Q: What surface of the target does this binder cover? The target is ClpS, the ATP-dependent Clp protease adapter protein from Alphaproteobacteria, and the design is a 63-residue minibinder.

Target: MTDPTTPSPPDDGGEAGIAVKTKPRTQRPPLYKVLLLNDDFTPMEFVVHILERLFGMTHAQAIEIMLTVHRKGVAVVGVFSHEIAETKVAQVMELARRQQHPLQCTMEKE

Starting design: SRAREFARELLRGIARMVRADRRAGREVPEADYRIFERLYRKASPDHAGITFDEFLRRLEAAV

Co-folded model of the target and the binder:
Amino acid sequence: MTDPTTPSPPDDGGEAGIAVKTKPRTQRPPLYKVLLLNDDFTPMEFVVHILERLFGMTHAQAIEIMLTVHRKGVAVVGVFSHEIAETKVAQVMELARRQQHPLQCTMEKE
Amino acid sequence: SRAREFARELLRGIARMVRADRRAGREVPEADYRIFERLYRKASPDHAGITFDEFLRRLEAAV
């Protein structure tokens, strides 16, 4: 029972009997899901391109995620630390705006 | 060409998703059918005259 990352006071985490009341607290930095939202105007090839370039997906993976975005309205494209997730969101939004695509990208705590 | 290559890979992706649903005992939902058909038509407006219904039938036969 170690490795606090979102600090609760250390005295909460210092005792095993105190640290587990209902269920364990997260002892690691929170992670954030980066999400792509569907729209009917951003070209399919652009979505695939950004998934390959910014999220390191293979071509086949990127196509399946793009199809999932269309089917479900949203897809998780990566899970990162807060700072990295913010950077990824900003990179997607900048590339989309530069090409005048309405693609939206957000993040939420996992 | 790159456009033809993209269309080919898109069709493979659609095929994988349809086969996964069928393996789980699910037919392609009507909402998904409309989405996939639209994407199929955009990627291959001249897909040798093969309709999306025929494409789906060929996937079943090729199992």

A: It covers a mostly helical face of ClpS, where nonpolar Met44, Val48, Ile63 and Leu67 lie among the more polar Asp40, Glu45, His59, Glu64, His70 and Arg71. The binder lays its first two helices across this patch. All structures and outcomes here are computed rather than measured, so real binding may differ.

Q: What does G13W do in the binder's first helix?

A: This mutant is expected to be a much weaker binder. Gly13 just grazes the target's Ile63 and Leu67, and with tryptophan the binder has no reliable placement. Glycine probably lets the helix lie close to the target, leaving no room for a bulky ring. The starting sequence remains the working design.

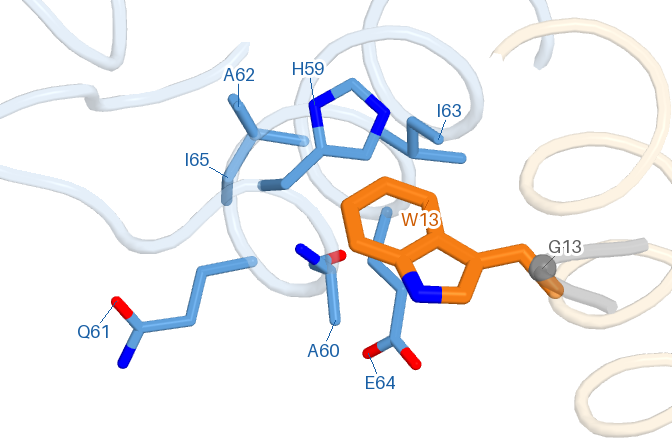
G13W beside target residues His59 through Ile65, with the old residue gray, the new side chain orange and the target's residues blue. Dashes in these pictures mark polar contacts in a single prediction; the description keeps to bonds found in a majority of the models.

Q: And D21E, farther along that helix?

A: It is predicted to stabilize the complex greatly, and it joins the working design. Aspartate and glutamate both only brush the target's Arg71, so the contacts do not explain the gain. The longer side chain may place its negative charge more favorably.

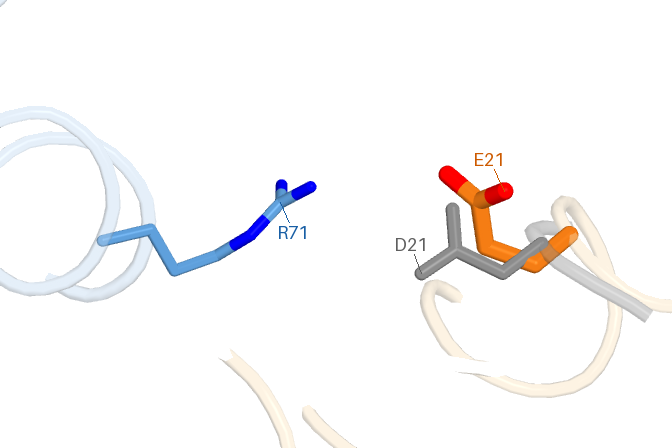
D21E with the target's Arg71.

Q: How does M17F fare, also in the first helix?

A: A much weaker binder is expected, so Met17 stays. Methionine rests against the target's Glu64, Leu67 and Arg71, whereas the mutant cannot be placed with confidence. A rigid ring may fit poorly where a flexible chain can bend between neighbors.

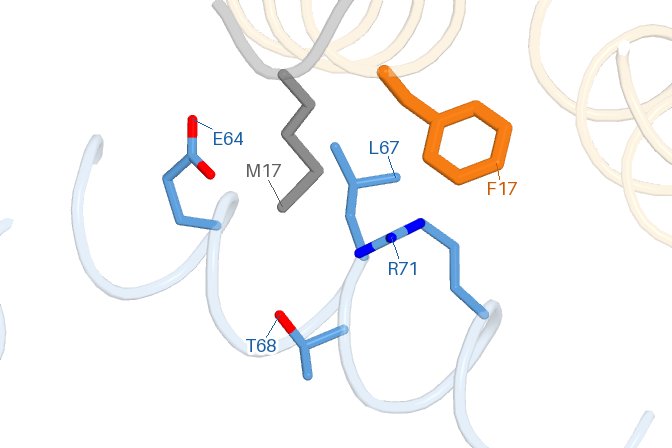
M17F among the target's Glu64, Leu67, Thr68 and Arg71.

Q: What about F6N, near the binder's amino terminus?

A: That replacement is predicted to destabilize the complex severely. Phe6 lies against the target's Met44, Glu45 and Val48, and with asparagine the binding arrangement becomes uncertain. A small polar amide presumably cannot cover this partly greasy patch as the ring does.

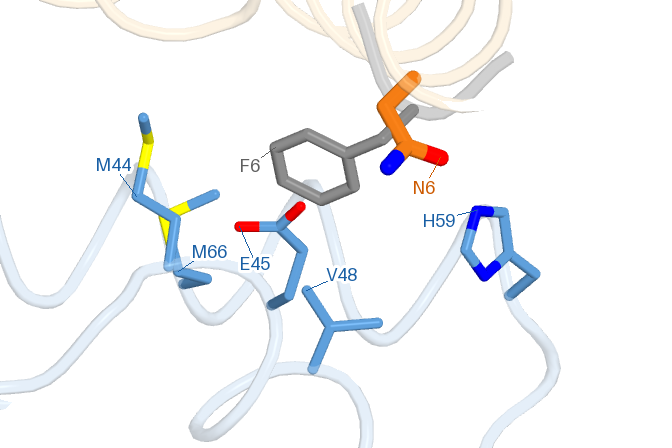
F6N overlaid on the working design's pose, with the target's Met44, Glu45, Val48, His59 and Met66.

Q: Moving to the second helix, what comes of L39Q?

A: The mutant is expected to be a far weaker binder. Leu39 nestles against the target's Met44 and His70, while glutamine leaves no dependable docking. Burying a polar group without a hydrogen-bond partner is a likely cost.

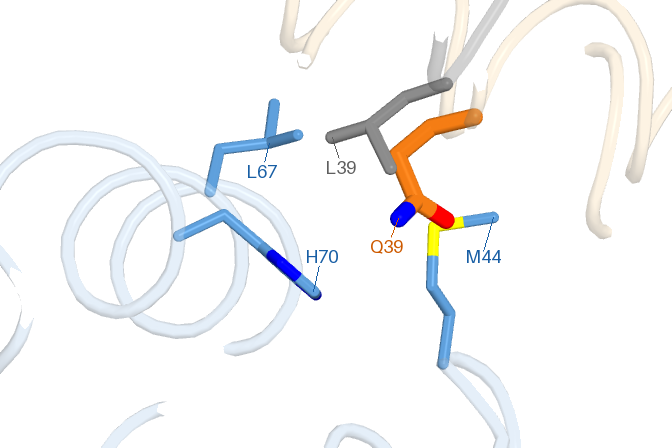
L39Q with the target's Met44, Leu67 and His70.

Q: And next door, R38W?

A: Strong destabilization of the complex is predicted. In the working design Arg38 only skims the target's His70, and tryptophan sits more fully against it, so added contact is no guarantee of a gain. Arg38 forms a salt bridge with the target's Asp40 in the starting design, which suggests that its charge matters.

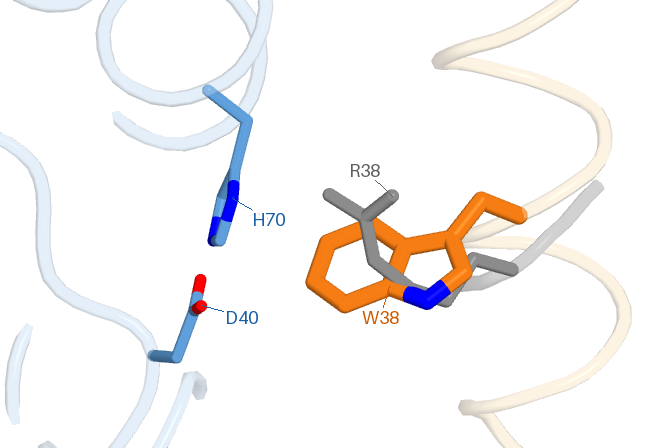
R38W with the target's Asp40 and His70.

Q: What happens with the charge reversal E9K in the first helix?

A: It is expected to make a much weaker binder. Glu9 leans on the target's His59, but the lysine mutant has no well-defined position on ClpS. Glutamate can accept a hydrogen bond from histidine and lysine cannot, which may contribute.

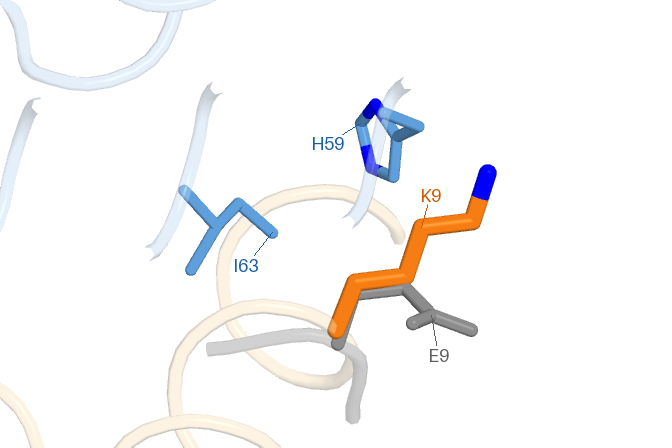
E9K overlaid on the working design's pose, with the target's His59 and Ile63.

Q: Back in the second helix, how about L39F?

A: This is predicted to destabilize the complex sharply. Leucine's fit against the target's Met44 and His70 gives way to an uncertain arrangement. Since both glutamine and phenylalanine fare badly, the site seems to need leucine's shape as well as its nonpolar character.

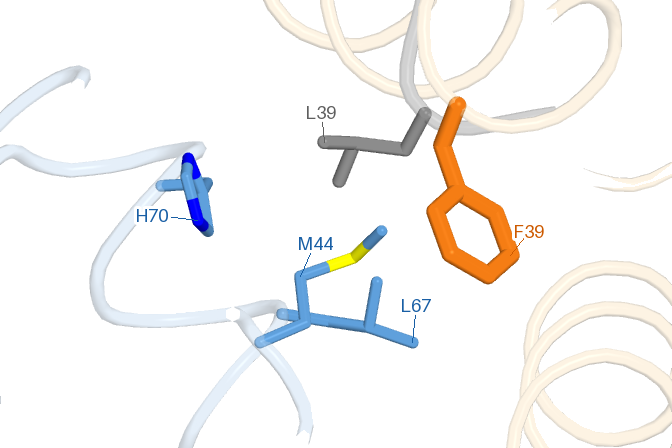
L39F overlaid on the working design's pose, with the target's Met44, Leu67 and His70.

Q: What does A43E do, a turn farther on?

A: The expectation is a far weaker binder. Ala43 has no lasting contact with the target. Glutamate reaches the target's Met44, and the binder's Phe6 picks up the target's Ile63, but the new carboxylate sits near the target's Glu45. Repulsion probably outweighs the added packing.

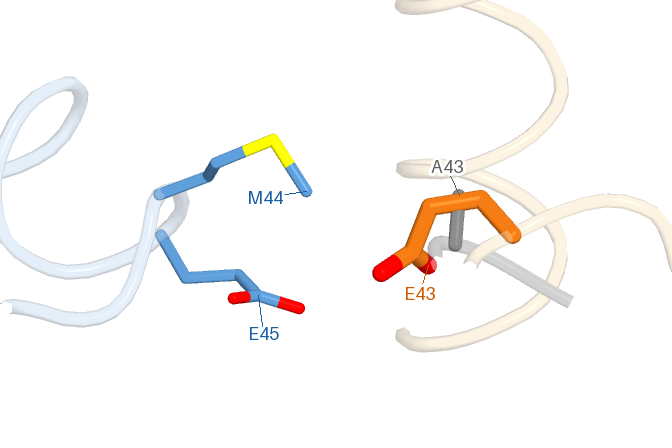
A43E with the target's Met44 and Glu45.

Q: And I35L, in the same helix?

A: The complex is predicted to be greatly destabilized. Both isomers touch the target's His70 and Arg71. Elsewhere, the binder's Glu21 gains a salt bridge to that arginine, while its Leu39 loses contact with that histidine. Different branching may disturb the neighboring packing.

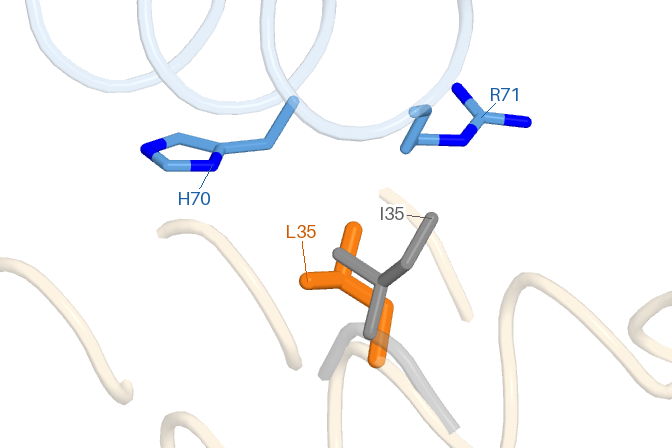
I35L with the target's His70 and Arg71.

Q: What follows from E21Y in the first helix?

A: It is expected to be a weaker binder, so Glu21 stays. Tyrosine hydrogen-bonds to the target's Arg71, which glutamate hardly reaches, but the binder's Lys42 comes away from the target's Met44. Taken with the aspartate result, this suggests that both charge and reach count here.

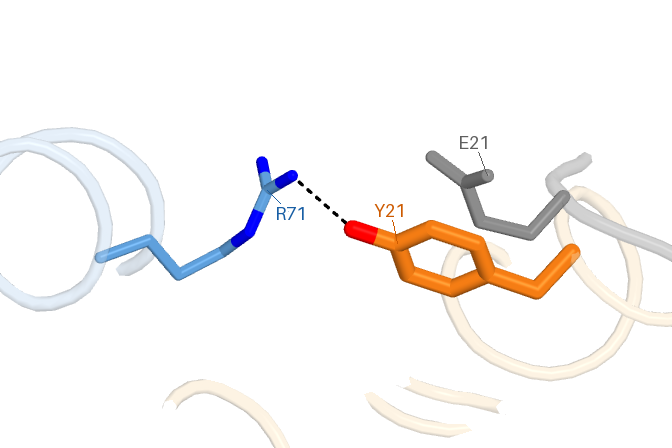
E21Y with the target's Arg71.

Q: How about D32Q, early in the second helix?

A: That is predicted to destabilize the complex heavily. Asp32 lies against the target's Arg71 and forms a salt bridge with it. Glutamine keeps the contact and makes a hydrogen bond, while the binder's Met17 loses touch with the target's Glu64. A neutral amide appears a poor substitute for the charge pair.

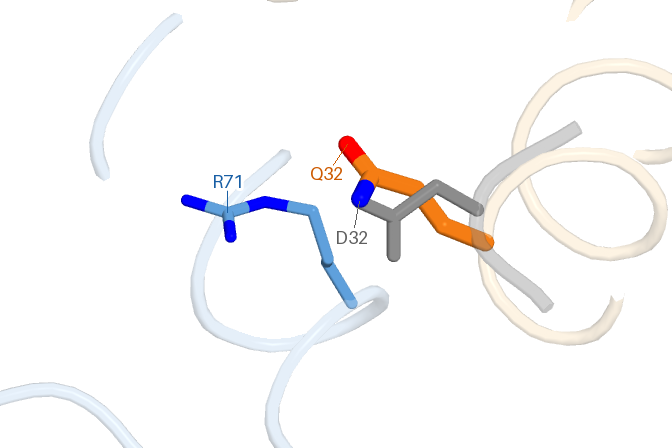
D32Q with the target's Arg71.

Q: What does R12E do in the first helix?

A: This mutant is expected to be a much stronger binder and becomes the working design. Neither residue steadily touches ClpS. Elsewhere, the binder's Glu9 gains a hydrogen bond to the target's His59, and its Lys42 gains one to the backbone of the target's Asp40, though its Ile35 leaves the target's Arg71. Glutamate between the binder's Arg8 and Arg16 may steady the helix by turning repulsion into attraction.

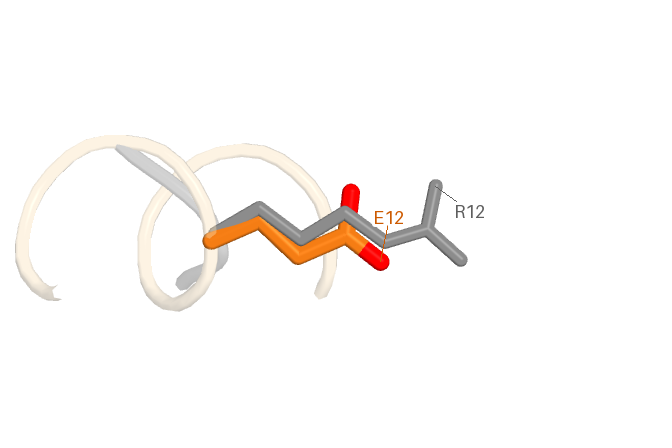
R12E, with no target residue near enough to draw.

Q: And its neighbor, L11F?

A: A large destabilization of the complex is predicted. Neither side chain holds a contact with ClpS, yet the binder's Met17 and Phe36 lose their contacts with the target's Glu64 and Leu67, respectively. The larger ring may shift how the binder's own helices fit together.

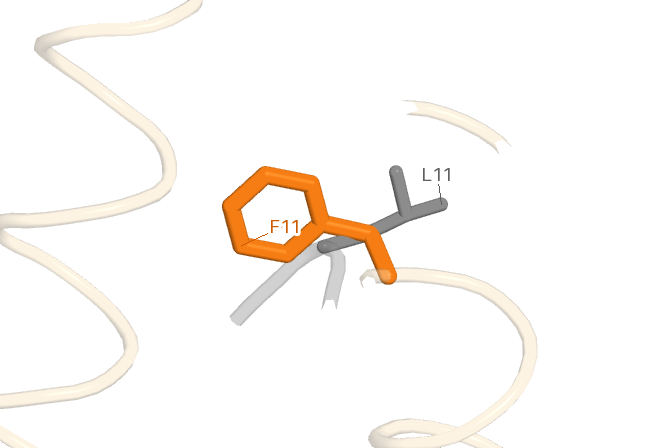
L11F, with no target residue within drawing range.

Q: What about A61R, in the third helix?

A: It is expected to be a weaker binder, and alanine stays. Neither residue engages the target, so the contacts offer no explanation.

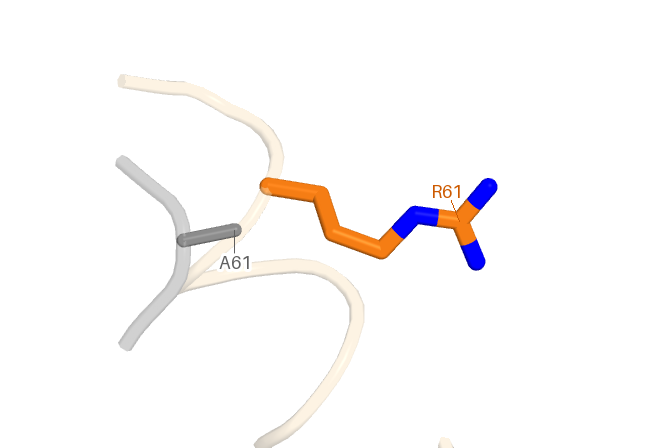
A61R, with no target residue close enough to show.

Q: How does E37W fare in the second helix?

A: It is predicted to stabilize the complex and enters the working design. Neither glutamate nor tryptophan makes steady contact with ClpS, leaving the cause unclear. An effect on the binder's own packing or charge is possible.

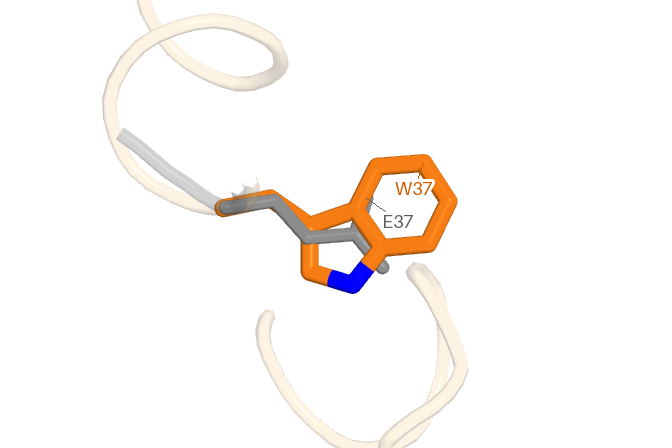
E37W, with no target residue near enough to include.

Q: What comes of M17K in the first helix?

A: Predicted binding is essentially unchanged, and the working design keeps Met17. Lysine gives up methionine's packing against the target's Glu64, Leu67 and Arg71 and brings a like charge near that arginine. The binder's Leu10 also leaves the target's Leu67, and its Arg16 loses a salt bridge to the target's Glu64. The contacts do not explain this tolerance, although the contrast with phenylalanine suggests that flexibility matters.

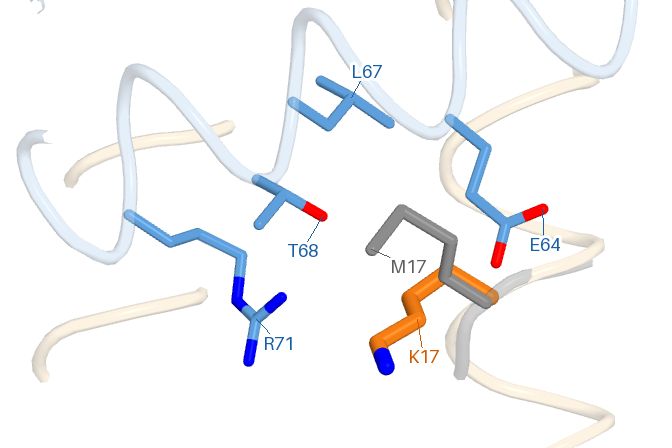
M17K among the target's Glu64, Leu67, Thr68 and Arg71.

Q: And I35T in the second helix?

A: The mutant is expected to bind about equally well, so Ile35 stays. Both residues rest on the target's His70. Threonine branches at the beta carbon like isoleucine and unlike leucine, which may be why it is tolerated.

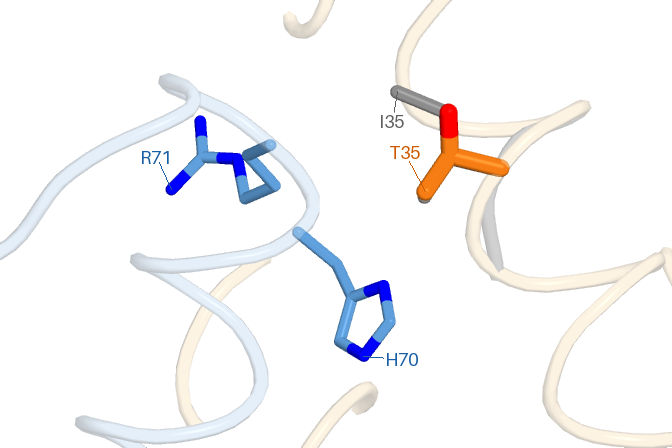
I35T with the target's His70 and Arg71.

Q: Which design comes out best overall?

A: The one carrying D21E, R12E and E37W. It is expected to be a much stronger binder than the start, and its interface is predicted with confidence.

Final design: SRAREFARELLEGIARMVRAERRAGREVPEADYRIFWRLYRKASPDHAGITFDEFLRRLEAAV

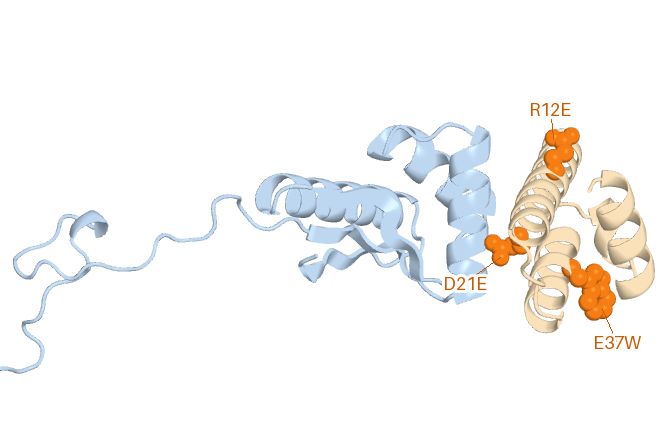
The whole final complex, with the target pale blue, the binder pale orange and the side chains that differ from the start as orange spheres.

Q: So what does this target want from a binder?

A: The predictions favor a closely fitted nonpolar center, with the binder's Phe6, Leu10, Ile14, Met17, Phe36 and Leu39 covering the target's Met44 and Leu67. Among the residues compared, they prefer phenylalanine at binder position 6, glycine at 13, a flexible chain at 17, a beta-branched one at 35 and leucine at 39. Positions 10, 14 and 36 are supported by contacts alone.

Around that center they favor complementary polar groups. The binder's Asp32 and Glu21 face the target's Arg71, its Glu9 meets the target's His59, and its Lys42 reaches the backbone of the target's Asp40. The binder's Arg2, Arg16 and Arg38 pair with the target's Glu45, Glu64 and Asp40, respectively. Away from the interface, the binder's Glu12 and Trp37 are favored, presumably for indirect reasons.

The predictions argue against aromatic replacements at binder positions 11, 13, 17, 21, 38 and 39, neutral amides at 6, 32 and 39, a positive charge at 9 or 61, and a negative charge at 43, beside the target's Glu45.